Interviewer: How does a nanobody grip a helical surface where small and hydrophobic side chains sit among charged ones? That is the problem posed by this HEAT repeat domain-containing protein from Methanosarcinales.

The target sequence: MVEALINEDASVRKYAAMGLTQVSDKKAIKPLIHALDDEDIRVRKYAAKALGNIGEDVIEPLVKILENKDNFSKKRLLRAVVEALGFVGNSKAVDPLIRALSIKDVYVKKVAALALGKLNNPKVIKSLENCLNDENKQVKEAAKQSIDMIKRKKNY

The starting nanobody: QVQLVESGGGLVQAGGSLRLSCVVSGSVSNTILMGWYRQAPGKQRELVAAIISGGNTYYVDSVKGRFTISKDNAKKTVYLQMNSLKPEDTADYFCNLLMLTDGLISVWGQGTQVTVSS

A model of the two together, with the target as the first chain:
């Protein structure tokens, strides 16, 4: 079946991915994972959000992508996968996101640090504090923001 | 089976208006996108306007401010109100419905011709 997520028109792919953010259905996982490596950034961002909205069932397939050595040079894909794990928004994404802090890409590290802050899980504070020593200013700022967010919610 | 039937096309003078209707029949589930495409002779089919699940709308730049997409769920109908029509709007207009079932399924209408004369 011809899927809208493989349509030659990027606008069609983008709006299909956007529409899929409104459903939480496992049937969309495979086409959405394919869209994580789309040439169009908006398609990738909506696909990541849609996968996150499906929930924990996406964690294992996404972790497999991060662990596959054939993908280590595919920075576009790795960034989108980490974004998707961040959108999952539950404790099962914590360990994969902590491991993503070790990926040698500033944007991947930044997205992982910000995602960990939103999870509000005390397990992440040490990993984020280690990021305060990162050589890259954007990673340090993301870690600081996330630590502050976690501490703010606890202090009300 | 889901079927789409368009109506409302025709010949109109530049500056005029038309309202396209797309009646949806059959069992519809998990609608992702409802939209209007157009195809002028010798050109690729392009998305003109869409209602996306969650309520957001899209318009291609060339029709913004002139075209309005809407739906009536009770009548199972999608509309395209086309105002301030220009000769470059001349095309076949197709209704499209994208559904998530056992995959992503795209359903097309037969099309309705819009001709805008100078």
């Amino acid at each position: 079946m011809v899927e809208a997520l493989i349509n030659e028109d990027a606008s069609v792919r983008k709006y299909a991915a956007m529409g899929l953010t409104q459903v939480s259905d496992k049937k969309a996982i495979k086409p959405l994972i394919h869209a994580l490596d789309d040439e169009d950034i908006r398609v990738r961002k909506y696909a990541a959000k849609a996968l996150g909205n499906i929930g924990e069932d996406v964690i294992e397939p996404l972790v497999k992508i991060l662990e596959n050595k054939d993908n280590f040079s595919k920075k576009r894909l790795l960034r989108a996968v980490v974004e998707a794990l961040g959108f999952v928004g539950n404790s099962k994404a914590v360990d994969p996101l902590i491991r993503a802090l070790s990926i040698k890409d500033v944007y991947v590290k930044k997205v992982a640090a910000l995602a960990l802050g939103k999870l509000n899980n005390p397990k992440v504070i040490k990993s984020l504090e280690n990021c305060l020593n990162d050589e890259n200013k954007q990673v340090k700022e993301a870690a600081k923001q996330s630590i502050d967010m976690i501490k703010r919610k606890k202090n009300y | 089976q889901v079927q789409l039937v368009e109506s409302g096309g025709g010949l109109v003078q530049a500056g005029g208006s038309l309202r396209l209707s797309c009646v949806v029949s059959g069992s519809v589930s998990n609608t992702i996108l409802m939209g209007w495409y157009r195809q002028a002779p010798g050109k690729q089919r392009e998305l003109v306007a869409a209602i996306i699940s969650g309520g957001n709308t899209y318009y291609v730049d060339s029709v913004k401010g002139r075209f309005t997409i809407s739906k009536d769920n009770a009548k199972k109908t999608v509309y395209l109100q086309m105002n301030s029509l220009k000769p470059e709007d001349t095309a076949d207009y197709f209704c499209n419905l994208l559904m998530l079932t056992d995959g992503l399924i795209s359903v097309w209408g037969q099309g309705t011709q819009v001709t805008v004369s100078s």

Designer: It has to cover the hydrophobic parts without crowding them or burying a charge unpaired. Every structure and outcome here is computed, and none rests on a binding measurement. Numbering runs sequentially along each chain, without an antibody scheme. Each candidate is compared with the parent, the best design so far.

Interviewer: What does L98A do, in the nanobody's CDR3 loop?

Designer: Predicted binding is essentially unchanged, so the parent stays. Leu98 rests against the target's Ala4 and Ala16. Alanine has less reach, but the candidate's pose is uncertain, so the contacts cannot explain why shortening is tolerated.

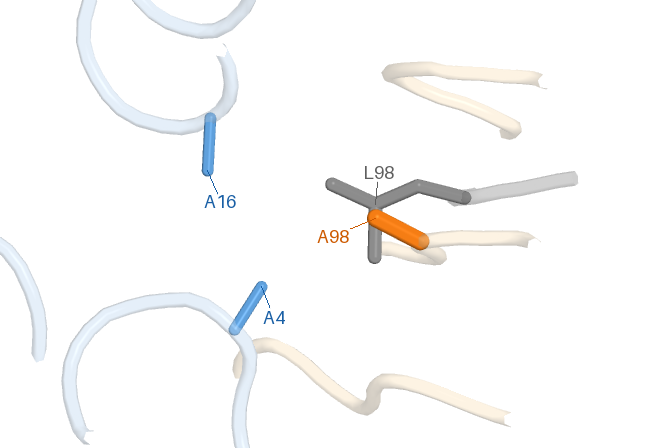
L98A beside target Ala4 and Ala16, with the old side chain gray, the new one orange and target residues blue. Throughout, dashed lines are the polar contacts of just the one model drawn; the description keeps to bonds found in a majority of the models.

Interviewer: And L104Y, in the same loop?

Designer: That is a predicted loss. Leu104 lies against target Glu3, Leu5 and Leu20. Tyrosine has no reliable placement; its rigid ring or its hydroxyl may suit this mostly hydrophobic spot poorly.

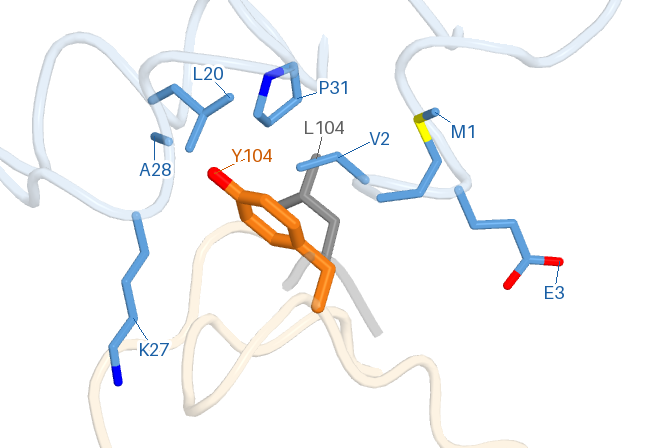
L104Y with target Glu3, Leu20 and Pro31.

Interviewer: What about L104F?

Designer: It too is predicted to weaken binding, with an uncertain pose. Phenylalanine lacks the hydroxyl, so I infer that a flat ring fits beside the target's leucines less well than leucine's compact branch.

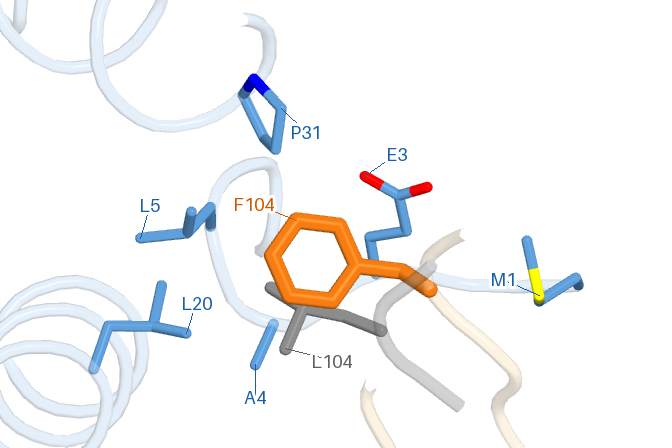
L104F with target Glu3, Leu5 and Leu20.

Interviewer: How do I32Y in CDR1 and S53H in CDR2 fare together?

Designer: They give a predicted loss. Ile32 covers target Ala16, Gly19, Leu20 and Val23, while Ser53 hydrogen-bonds to the Gly19 backbone and touches Gln22. Two rings could crowd that helix, but the pose is unresolved and neither edit can be singled out.

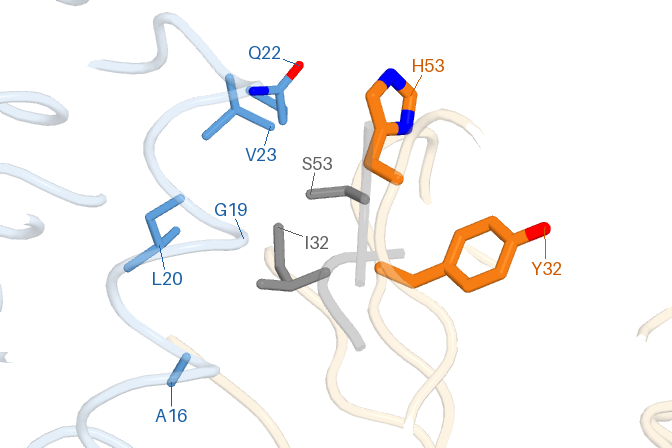
I32Y and S53H laid onto the parent's pose, near target Ala16, Gly19 and Gln22.

Interviewer: What about T31V, S53L and S106N, one in each CDR?

Designer: A large predicted gain makes this the new parent. Leu53 gives up serine's hydrogen bond but still lies against target Gln22. Asn106 hydrogen-bonds to target Glu3, where serine had no steady contact; an amide is a good donor for a carboxylate. Position 31 makes no lasting contact before or after. The credit belongs to the trio.

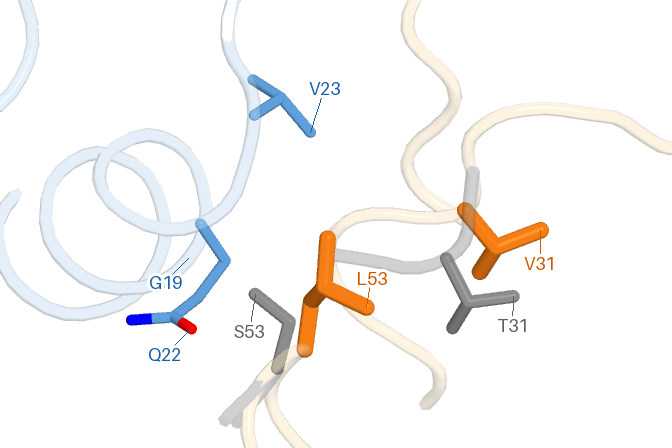
S53L and T31V with target Gly19, Gln22 and Val23.

Interviewer: Next, N30R in CDR1, G54L in CDR2 and L98D?

Designer: These are predicted to weaken binding sharply. Asn30 only grazes target Asp25, as Gly54 does Gln22, while Leu98 covers the two alanines. Burying aspartate against methyl groups could be costly, though an uncertain pose and three edits leave the cause open.

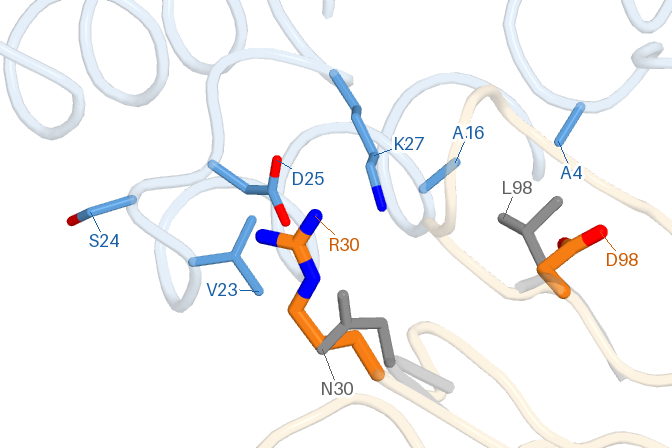
L98D and N30R laid onto the parent's pose, near target Ala4, Ala16 and Asp25.

Interviewer: And L53F with L100I, in CDR3?

Designer: The predicted loss is large, and no dependable pose emerges. Leu53 meets target Gln22, and Leu100 nestles against Asp25, Lys27 and Ala28. Both replacements stay hydrophobic, which suggests that shape matters at one or both sites.

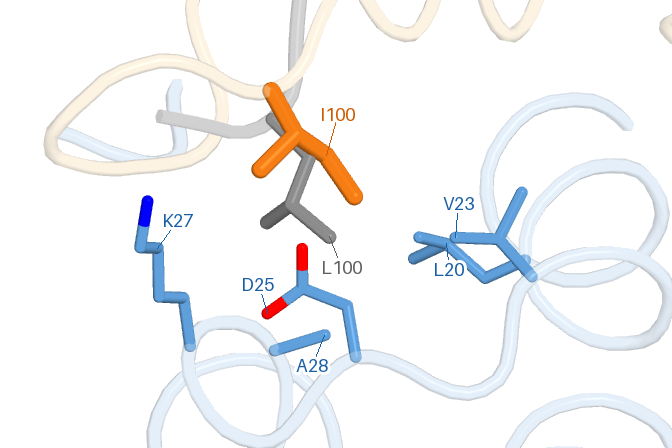
L100I with target Asp25, Lys27 and Ala28.

Interviewer: What does L33I do in CDR1?

Designer: It is predicted to strengthen binding and is carried forward. Leu33 touches only target Tyr15; isoleucine also reaches Ala16, and neighboring Ile32 picks up contact with Ala16 too. Branching closer to the backbone may fill the space above that small residue better.

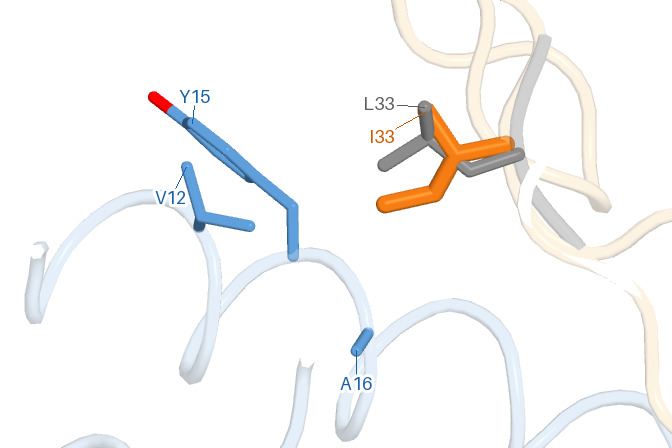
L33I with target Val12, Tyr15 and Ala16.

Interviewer: How about L53G, L100P and L104R?

Designer: Together they bring a heavy predicted loss, with the pose in doubt. Glycine removes the side chain facing target Gln22, and proline constrains the loop near Lys27. Arginine puts a charge where Leu104 now meets target Leu5, Leu20 and Pro31. Any of these could hurt.

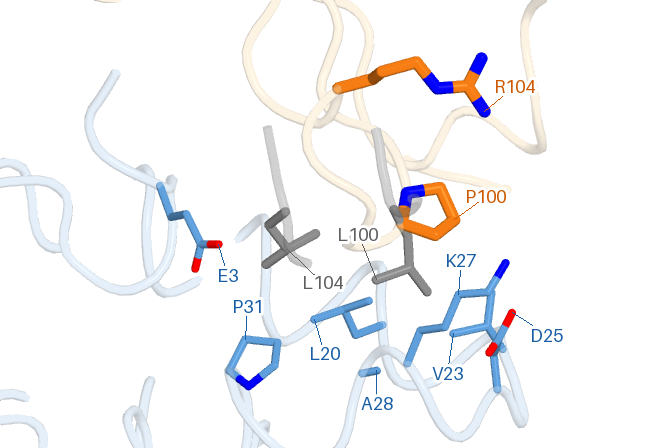
L104R and L100P laid onto the parent's pose, near target Leu20, Lys27 and Pro31.

Interviewer: Then Y58G in CDR2, with L98P and T101S in CDR3?

Designer: Again, a large predicted loss. Tyr58 leans on target Tyr15, Leu98 covers the alanines, and Thr101 just brushes Lys27. Glycine strips away packing surface and proline may distort CDR3, but with no trustworthy pose these are guesses.

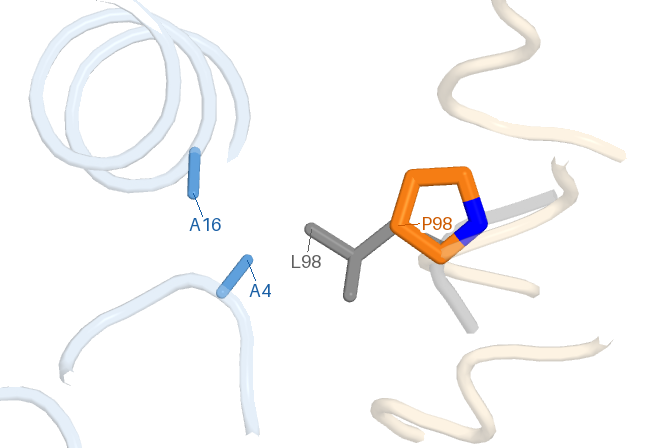
L98P laid onto the parent's pose, beside target Ala4 and Ala16.

Interviewer: What happens with I52L in CDR2 and L104M?

Designer: The pair is predicted to weaken binding greatly. Ile52 sits against target Tyr15 and Met18, and Leu104 against its hydrophobic patch. The new pose is uncertain, but shifting one branch and removing another may spoil a close fit even at similar size.

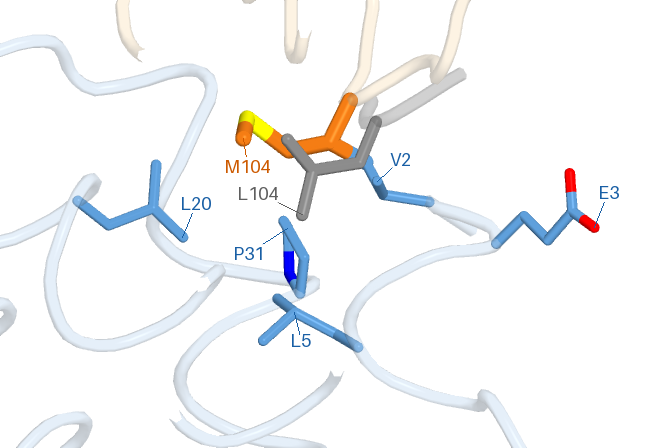
L104M with target Leu5, Leu20 and Pro31.

Interviewer: And Y58V with T101L?

Designer: That is a predicted gain, and both edits enter the parent. Val58 keeps the contact with target Tyr15, so a ring is apparently unnecessary. Leu101, like threonine, hardly reaches Lys27. Meanwhile the nanobody's Asn30 loses a hydrogen bond to target Asp25, and its Asn56 loses contact with Met18. The contacts do not explain the gain.

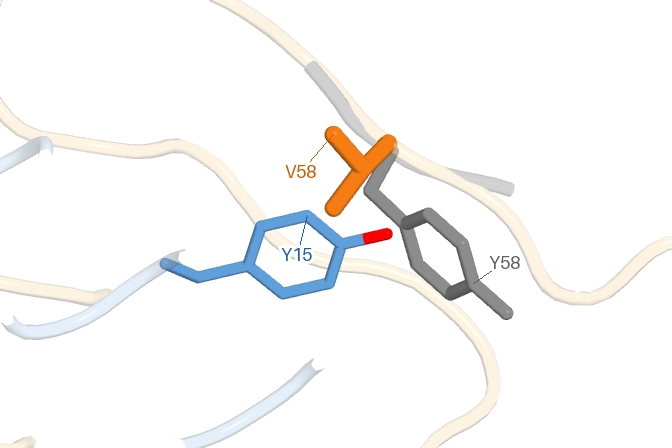
Y58V beside target Tyr15.

Interviewer: What of L100F, L104D and N106H, all in CDR3?

Designer: They are predicted to weaken binding severely, and the pose is unreliable. Phenylalanine adds bulk by target Ala28, aspartate brings charge to the Leu5 and Leu20 patch, and histidine replaces the amide bonded to Glu3. Their effects cannot be separated.

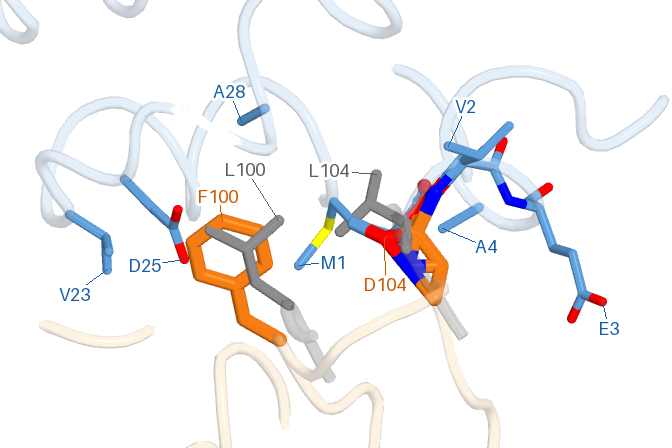
L104D and L100F with target Glu3, Asp25 and Ala28.

Interviewer: And L53S, V58W and L104M?

Designer: A steep predicted loss follows, with no settled pose. Serine offers target Gln22 less surface, tryptophan adds bulk by Tyr15, and methionine replaces the branch against Leu5 and Leu20. Both candidates containing Met104 lose, which casts suspicion on it without isolating it.

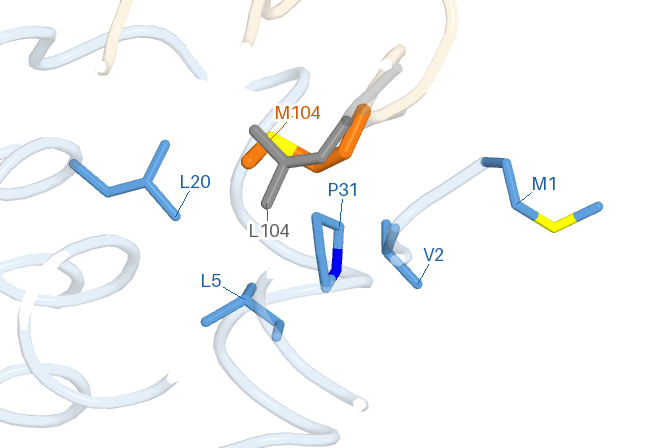
L104M with target Leu5, Leu20 and Pro31.

Interviewer: What does the reversal I33L do?

Designer: Predicted binding stays about level, so Ile33 remains. Leucine keeps target Tyr15 but loses Ala16. Elsewhere, Leu53 gains contact with target Gly19, and Asn106 loses its bond to Glu3. Isoleucine's earlier advantage seems to depend on the surrounding sequence.

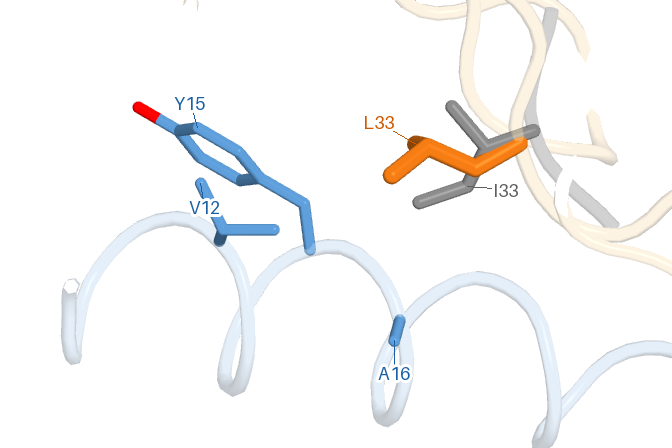
I33L with target Val12, Tyr15 and Ala16.

Interviewer: And L98T?

Designer: It comes out as a predicted loss. Leucine covers both target alanines, whereas threonine scarcely reaches Ala4, and Leu104 loses contact with target Pro31. Since alanine was tolerated in an earlier parent, I suspect threonine's polarity or branching more than its shortness.

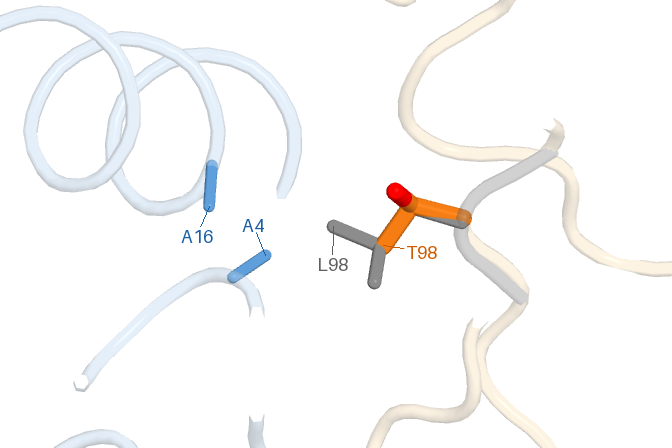
L98T beside target Ala4 and Ala16.

Interviewer: Which design is best overall?

Designer: The one carrying T31V, L33I, S53L, Y58V, T101L and S106N. It shows a large predicted gain over the start, with moderate confidence in the modelled interface.

Its sequence: QVQLVESGGGLVQAGGSLRLSCVVSGSVSNVIIMGWYRQAPGKQRELVAAIILGGNTVYVDSVKGRFTISKDNAKKTVYLQMNSLKPEDTADYFCNLLMLLDGLINVWGQGTQVTVSS

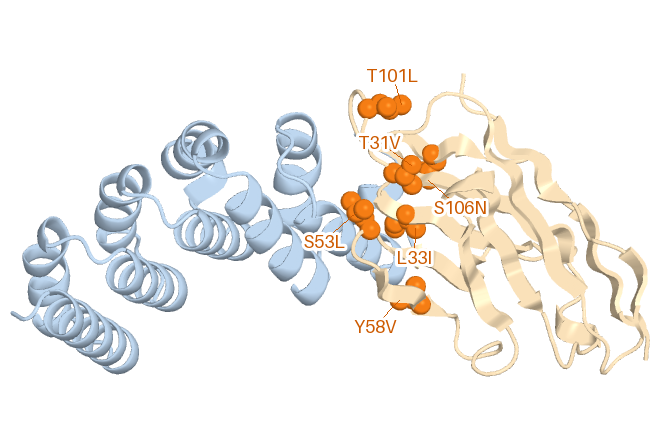
The final complex, with the target pale blue, the nanobody pale orange and side chains that differ from the start as orange spheres.

Interviewer: What does this target want from a binder?

Designer: The predictions favor compact, branched hydrophobic side chains. The nanobody's Ile33, Ile52, Val58 and framework Leu47 gather around target Tyr15, while Ile32 covers Gly19 and Leu20, and Leu53 meets Gln22. In CDR3, Leu98 covers target Ala4 and Ala16, Leu100 lies against Asp25, Lys27 and Ala28, and Leu104 fits among Leu5, Leu20 and Pro31. Asn106 adds a hydrogen bond to Glu3, though its separate value is untested.

The clearest things to avoid are aromatic rings at 104 and threonine at 98. The predictions also lean against charge or proline in place of the CDR3 leucines, and against extra bulk at the contact positions, but that evidence comes from combined edits with uncertain poses.